# Fitting a nanobody to an Aha1-like domain

This site asks a binder to cover greasy side chains without stranding the charges around them. Isoleucines and aromatic rings lie among acidic and basic residues, across helices, loops and strands, and any polar group that gets buried needs a partner to replace the water it loses. The target is an Activator of Hsp90 ATPase homologue 1/2-like C-terminal domain-containing protein from unclassified Mycoplasmatota, and the binder is a nanobody.

All structures here are predictions, and each verdict on binding is computed from them rather than measured.

Target sequence: MMKYKVDLLIDAPIEDVFELYTTQEHFENWEIGLKRIESEVLDIFSKDSVSYLIFDNHGQEMKMKMTIKDKIEPDYLDVVYEVAGAYNRCKNKFFQENGQTLWVMDVEFVFDKDMGIPIERFIEKTKSGMDIFKHYVIEQQMKK

Starting nanobody: EVQLVESGGGLVQAGGSLRLSCVASGISISDSGMAWYRQPPGNERDWVATIGRKRTFYADSVKGRFTVSRDNAKNTLYLQMNSLEPEDTATYYCWDYDAAIWGQGTLVTVSS

Predicted complex (target, then binder):
Amino acid sequence: MMKYKVDLLIDAPIEDVFELYTTQEHFENWEIGLKRIESEVLDIFSKDSVSYLIFDNHGQEMKMKMTIKDKIEPDYLDVVYEVAGAYNRCKNKFFQENGQTLWVMDVEFVFDKDMGIPIERFIEKTKSGMDIFKHYVIEQQMKK
Amino acid sequence: EVQLVESGGGLVQAGGSLRLSCVASGISISDSGMAWYRQPPGNERDWVATIGRKRTFYADSVKGRFTVSRDNAKNTLYLQMNSLEPEDTATYYCWDYDAAIWGQGTLVTVSS
């Protein structure tokens, strides 16, 4: 089991950040590897919803199960992501700070087998993904 | 073995242009998320640009001057840098999000 915490400051109000993070249309724009979503629910970010995210992974499709464990507007989203052999839970917390938003992600991974990959690589991957969303938020602020 | 190898760095005068390449081996970059980062001398590594399946994103400091692209047939990521400024001086790295690997870097020096 691997656990770590990453944070990032976003120059936007918490309500804007949370809306962009939890709106399917926006998610489809900033999640760079996402090919399509397979879901039977209208709102894939509603509490207890289950959806399947289809990614391109170096020429192969990877199907990821996404479960929303909890959602509290505007400051909390608890999500579980699962693929064969891996479980990833991300507890996203948002805090309003002087017109900016501090985004804190508590990350847990559980693997069926030891992957042999250092925790630092997972932290870098998480930060890289958070940077993309941060930039997307700023881009959307400018369109207003 | 999976590798990313950057090239195309060098010395260029302010206002000039340079094109960086990142050749991937051991993985296909088609439809993959990839990025350029840069590390100015004595500073932390900064995000420059990301190319995804549908979209490309740029840091504000390079928007309008830099263009990221890829050639799937050559398994190569590119960074076209125009209107270079001394502040663009850095070692430029490519990054693959899914493989979580860096290239070795290529140095760009912009003289005033």

Numbering runs sequentially along each chain, without an antibody scheme. Each variant carries one mutation in the binder and is compared with the parent sequence, meaning the best design so far.

## The CDR2 edge

Arg55→Glu comes out behind in the prediction. The binder's CDR2 arginine forms a salt bridge with target Glu139, and with glutamate there the complex cannot be modelled with confidence. Repulsion between the two acids is a likely cause, though there are no reliable new contacts to confirm it.

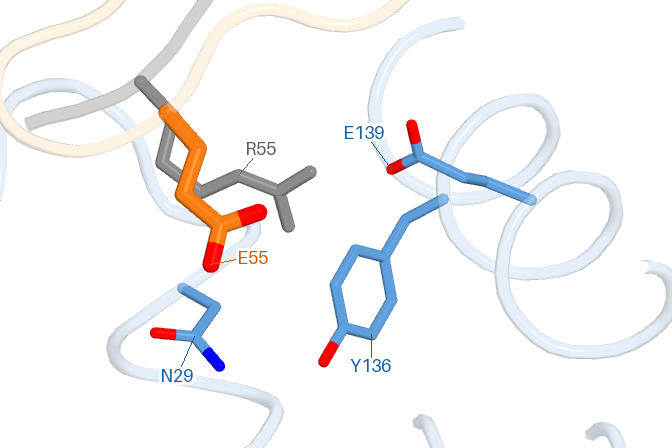
Binder Arg55→Glu near target Asn29, Tyr136 and Glu139, with the old side chain in gray, the new one in orange and target residues in blue. Each close-up shows one of several predicted models, with close polar atoms joined by dashes; the text goes by what most predictions agree on, which may be fewer bonds.

Arg55→Asn finishes level with the parent sequence, so arginine stays. The salt bridge gives way to a hydrogen bond with the backbone of target Asn29. Meanwhile binder Lys63 pairs with Glu139, binder Phe57 reaches target Trp30, and the backbone of binder Ser28 bonds to target His58. These gains may offset the loss, suggesting that position 55 can do without a positive charge.

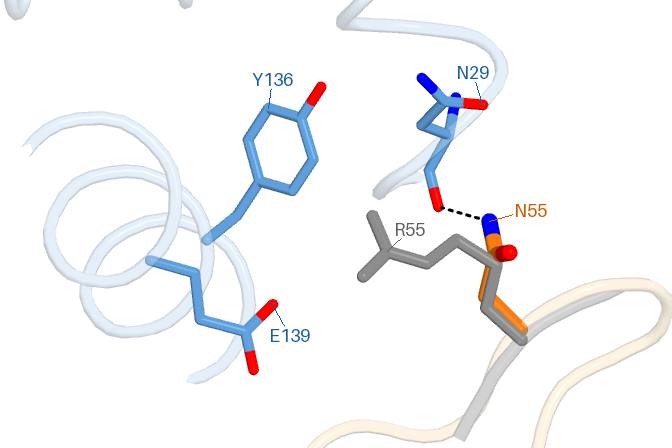
Binder Arg55→Asn with target Asn29, Tyr136 and Glu139.

Next door, Lys54→Tyr falls behind in the prediction. The lysine only grazes target Glu28, yet the tyrosine variant has no dependable docking arrangement. A flexible cation may suit that acidic neighbour better than a rigid ring, but so faint a contact explains little.

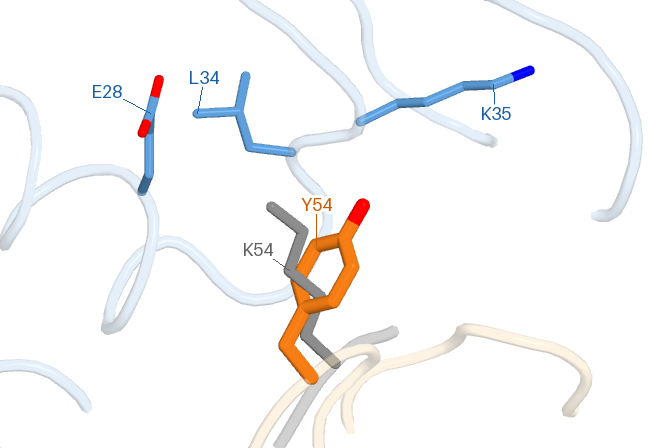
Binder Lys54→Tyr with target Glu28, Leu34 and Lys35.

## CDR3 and CDR2 along the target's helical face

Asp98→Ala in CDR3 comes out ahead and becomes the parent sequence. The aspartate rests against target His58, and its backbone hydrogen-bonds to target Lys125. Alanine merely brushes those two and target Asn57, and binder Tyr37 loses its hydrogen bond to target Ser128. Lost contacts do not explain a gain. One possibility is that the carboxylate costs more to strip of water than it earns without a salt bridge.

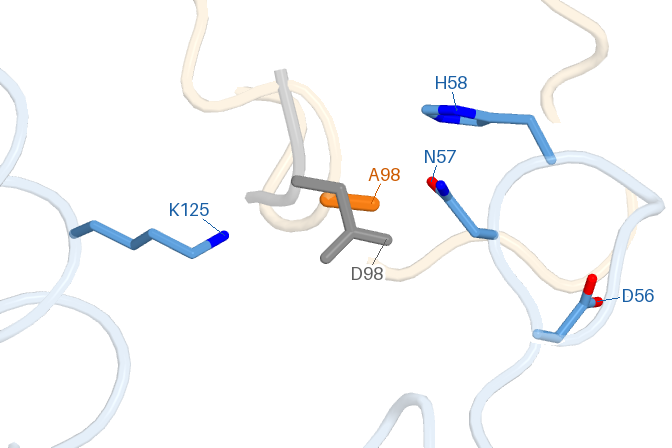
Binder Asp98→Ala with target Asp56, Asn57, His58 and Lys125.

Thr50→Leu lands far behind in the prediction. This CDR2 threonine sits against target Ile32 and Ile132, which looks like good company for leucine, but the model no longer settles on a convincing complex. Leucine branches one carbon further out than threonine, and that shape may fit poorly here.

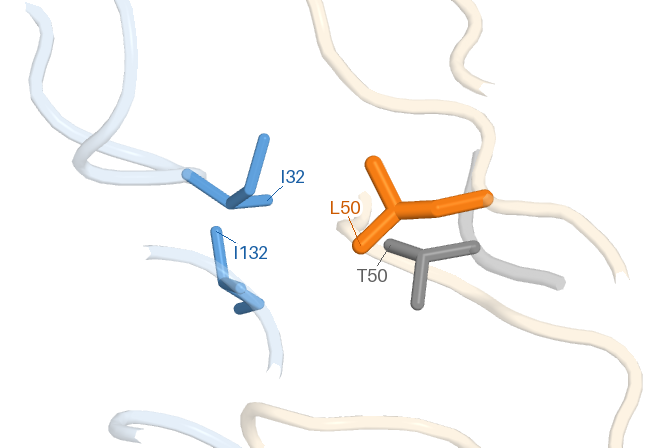
Binder Thr50→Leu with target Ile32 and Ile132.

With Gly52→Gln, the design also drops far behind. The CDR2 glycine makes only glancing contact with target Ile32, and the glutamine variant cannot be placed reliably. Perhaps a flexible amide beside this hydrophobic residue fails to find partners that repay its burial.

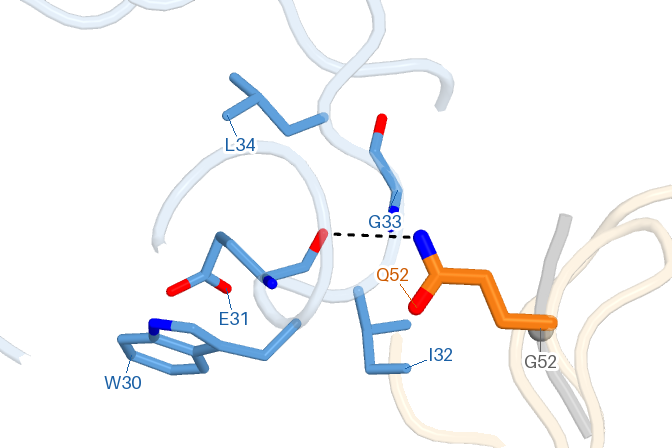
Binder Gly52→Gln beside the target stretch from Trp30 to Leu34.

Tyr97→Trp comes out behind. In the parent sequence, this CDR3 tyrosine lies against target Ile32, Ser128 and Ile132, and its backbone bonds to target Lys125. Tryptophan keeps all of that, adds packing with target Lys125 and Gly129, and restores the bond from binder Tyr37 to target Ser128. The contacts leave the loss unexplained, although the larger ring could be crowding the helix.

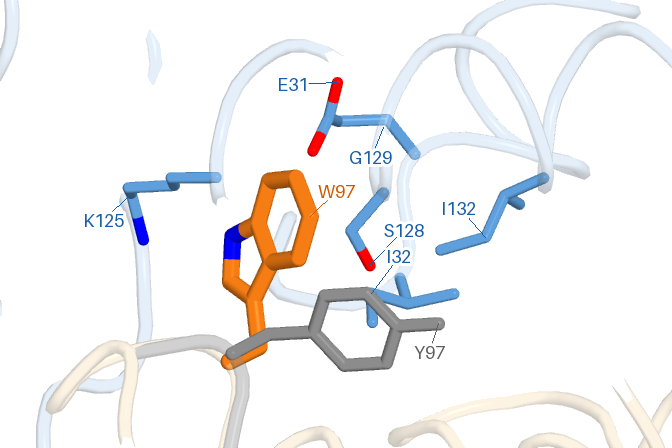
Binder Tyr97→Trp with target Ile32, Lys125, Ser128, Gly129 and Ile132.

Arg55→Phe trails the parent sequence in the prediction. Here the arginine both leans on target Tyr136 and pairs with target Glu139, while phenylalanine only lies against target Asn29. Together with the glutamate and asparagine variants, this suggests that position 55 prefers a side chain able to donate hydrogen bonds.

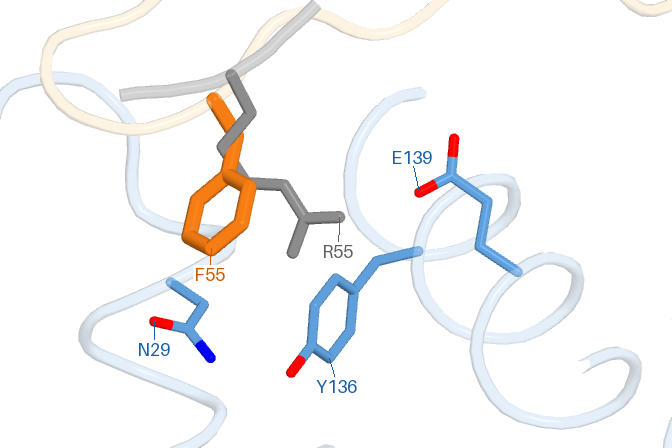
Binder Arg55→Phe with target Asn29, Tyr136 and Glu139.

Ala100→Met in CDR3 comes out far ahead and is carried forward. Alanine contacts only target Arg121, through packing and a backbone hydrogen bond. Methionine keeps both and extends to target Ile117, Phe122 and Lys125. Its flexible, nonpolar side chain probably fills a patch formed by the isoleucine, the ring and the hydrocarbon stems of the two basic residues.

CDR2 adjusts as well. Binder Lys54 bonds to the backbone of target Glu28, binder Phe57 gains contact with target Trp30 and Ile32, and binder Arg55 leaves target Tyr136.

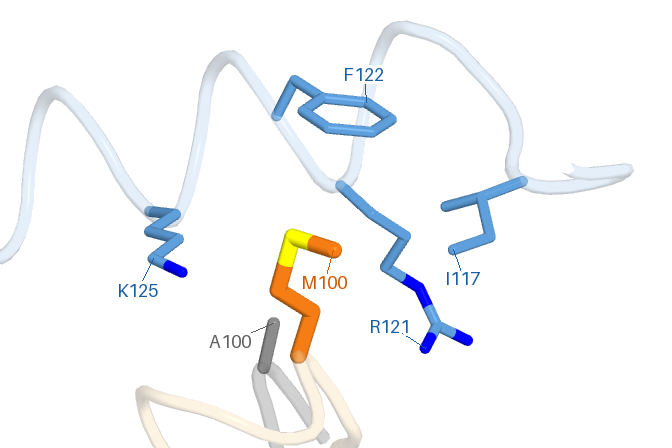
Binder Ala100→Met with target Ile117, Arg121, Phe122 and Lys125.

## Around the target's Ile32 and His58 loops

Ser28→Tyr in CDR1 makes no real difference to the prediction and is not kept. Both serine and tyrosine just skim target His58, so the extra ring apparently finds no surface to cover.

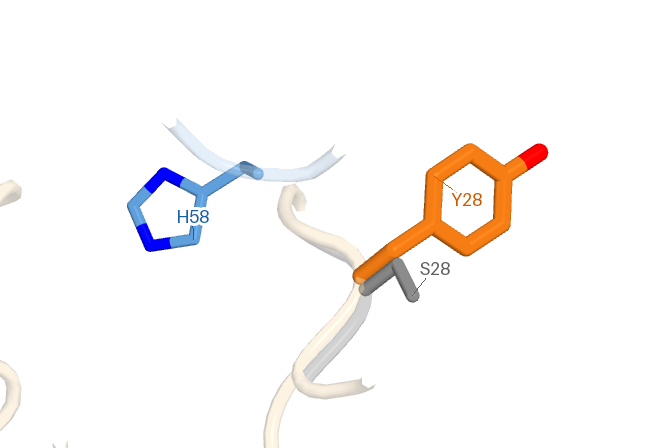
Binder Ser28→Tyr with target His58.

Thr50→Phe ends about even, and threonine remains. The ring contacts the same target residues, Ile32 and Ile132. Binder Arg55 regains target Tyr136 and binder Trp95 bonds to target Ser128, but binder Phe57 loses target Trp30 and Ile32, which looks like an even trade. Size alone therefore seems an unlikely explanation for the leucine result. Shape may matter, or the difference may reflect Met100, which the leucine variant lacks.

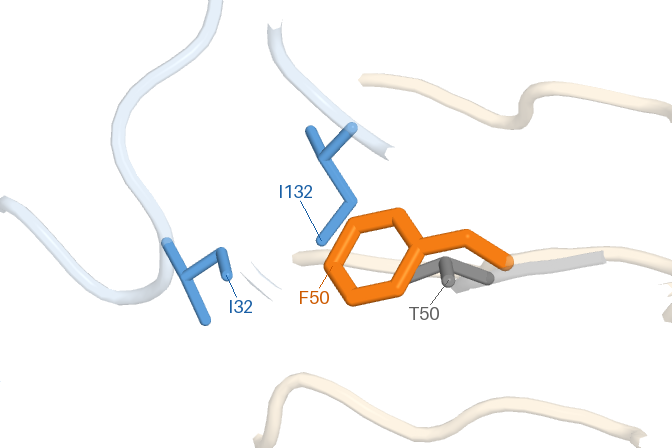
Binder Thr50→Phe with target Ile32 and Ile132.

For Gly33→Ser in the binder's CDR1, the result is another tie, and glycine stays. Serine turns a faint contact with target Ile32 into packing and a hydrogen bond to its backbone. That bond may only repay the water displaced from the hydroxyl.

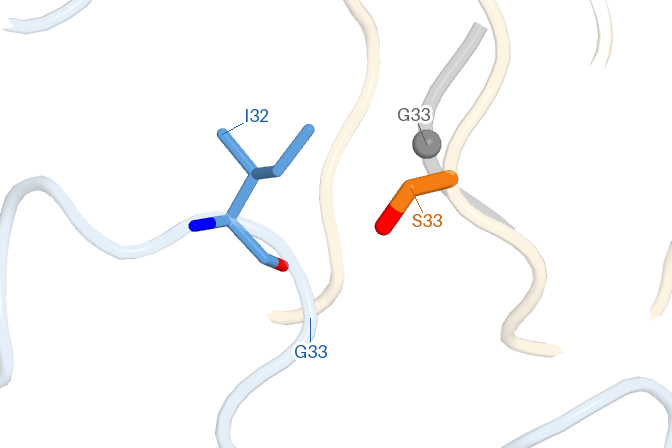
Binder Gly33→Ser with target Ile32 and Gly33.

Asp96→Tyr puts the design far behind in the prediction. This CDR3 aspartate sits against target His58 and hydrogen-bonds to it, whereas tyrosine hardly reaches the histidine. Binder Lys54 also loses its bond to the backbone of target Glu28. A short carboxylate seems well matched to the imidazole, which would explain why this aspartate matters while the one at position 98, with no side-chain hydrogen bond, is dispensable.

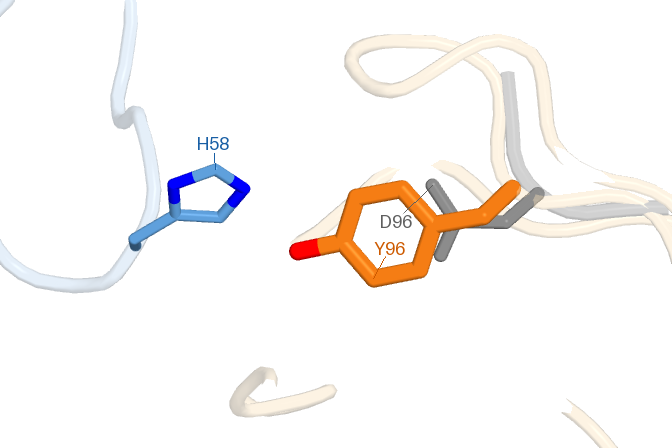
Binder Asp96→Tyr with target His58.

Phe57→Tyr comes out behind. The CDR2 phenylalanine nestles among target Trp30, Ile32, Ile132, His135 and Tyr136. Tyrosine gains a hydrogen bond to the backbone of target Asn29 but keeps only Ile132 and Tyr136 from that cluster. Satisfying the hydroxyl probably pulls the ring out of its hydrophobic seat.

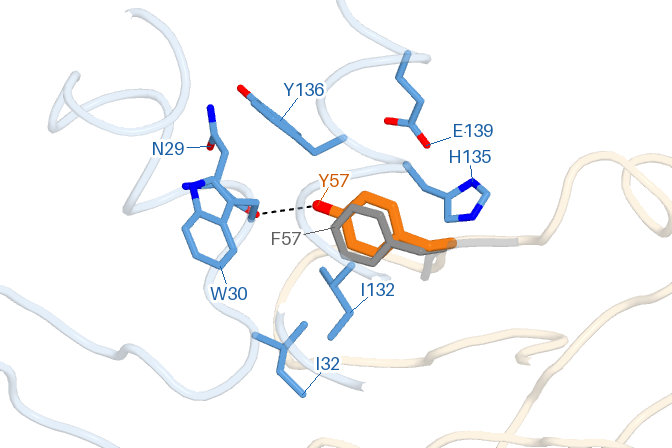
Binder Phe57→Tyr with target Asn29, Trp30, Ile32, Ile132, His135 and Tyr136.

## Facing target Asp56

Asp31→Phe in CDR1 holds level with the parent sequence and is set aside. The aspartate lies close to the like charge of target Asp56. Phenylalanine removes that pairing and rests against Asp56, while binder Lys54 loses its bond to the backbone of target Glu28. Either the repulsion is mild or its relief is cancelled by that loss.

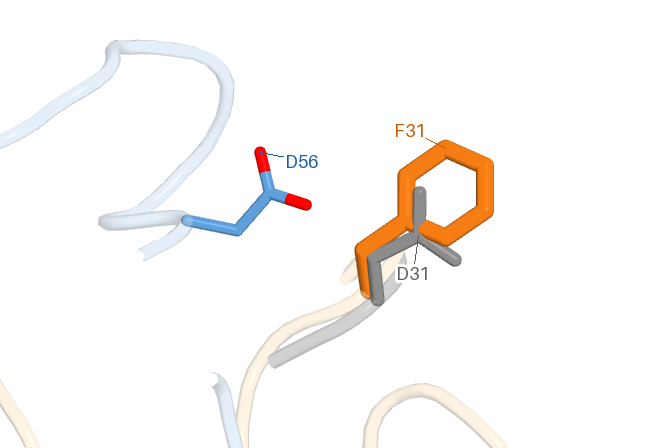
Binder Asp31→Phe with target Asp56.

Gly52→Tyr moves ahead in the prediction and becomes the parent sequence. Where glycine scarcely meets target Ile32, tyrosine lies along target Ile32, Gly33, Leu34 and Asp56, hydrogen-bonding to the Gly33 backbone and to Asp56. A flat ring with a polar tip plausibly suits this loop better than glutamine does, although the two are tested in different parent sequences.

The neighbours rearrange around it. Binder Trp47 gains target Ile132, and binder Arg55 trades its salt bridge with target Glu139 for bonds to the backbones of target Glu28 and Asn29. Binder Lys54 loses its bond to Glu28, and binder Arg53 no longer packs against target Lys35.

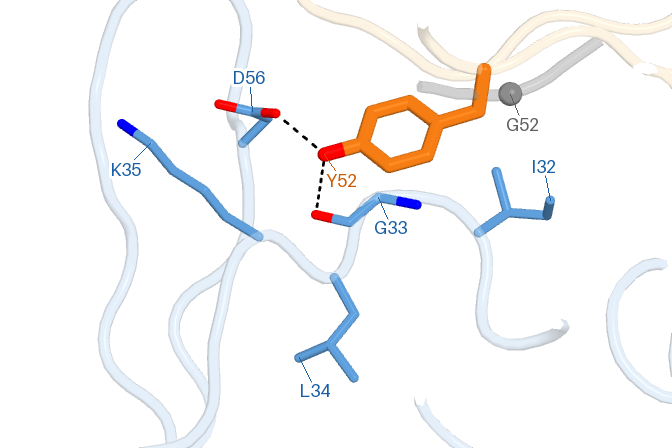
Binder Gly52→Tyr with target Ile32, Gly33, Leu34, Lys35 and Asp56.

Asp31→Asn comes out neither ahead nor behind, so aspartate is retained. The amide removes the like charge with little change in shape and makes only slight contact with target Asp56. As with phenylalanine, the tie suggests that this repulsion costs little, perhaps because binder Arg53 already pairs with Asp56.

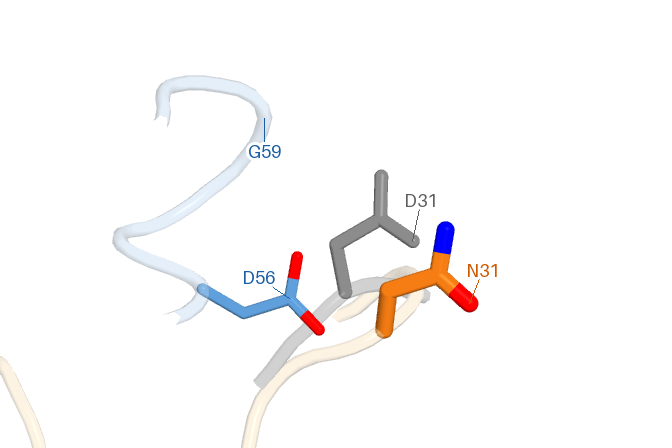
Binder Asp31→Asn with target Asp56 and Gly59.

## The assembled interface

The best design combines Asp98→Ala, Ala100→Met and Gly52→Tyr. It comes out far ahead of the starting nanobody in the prediction, and its interface is modelled with confidence.

Final nanobody: EVQLVESGGGLVQAGGSLRLSCVASGISISDSGMAWYRQPPGNERDWVATIYRKRTFYADSVKGRFTVSRDNAKNTLYLQMNSLEPEDTATYYCWDYAAMIWGQGTLVTVSS

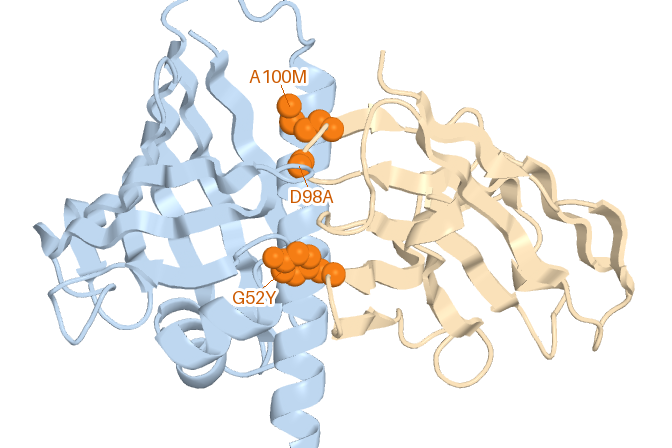
The whole final complex, with the target in pale blue, the binder in pale orange and the side chains that differ from the start as orange spheres.

The predictions favor covering the target's hydrophobic patches with side chains of the right shape. Binder Met100, the largest single gain, reaches target Ile117 and Phe122. Binder Phe57 and Thr50 cover target Ile32 and Ile132, with Tyr97 alongside, and binder Tyr52 combines packing and hydrogen bonds along the Ile32 loop. Binder Trp47, Trp95 and Trp102 line the helical face in the model, though no variant tests them.

Among polar contacts, the predictions favor a short acid at binder position 96 for target His58, a hydrogen-bond donor at 55 and lysine over tyrosine at 54. Alanine does better than aspartate at 98, and the substitutions tried at CDR1 positions 28, 31 and 33 change little.

In the binder, the predictions argue against glutamate or phenylalanine at 55, leucine at 50, glutamine at 52, a hydroxyl on the ring at 57, tyrosine at 96 and tryptophan at 97. On this target, an extra contact appears to help only when its chemistry fits and the packing around it survives.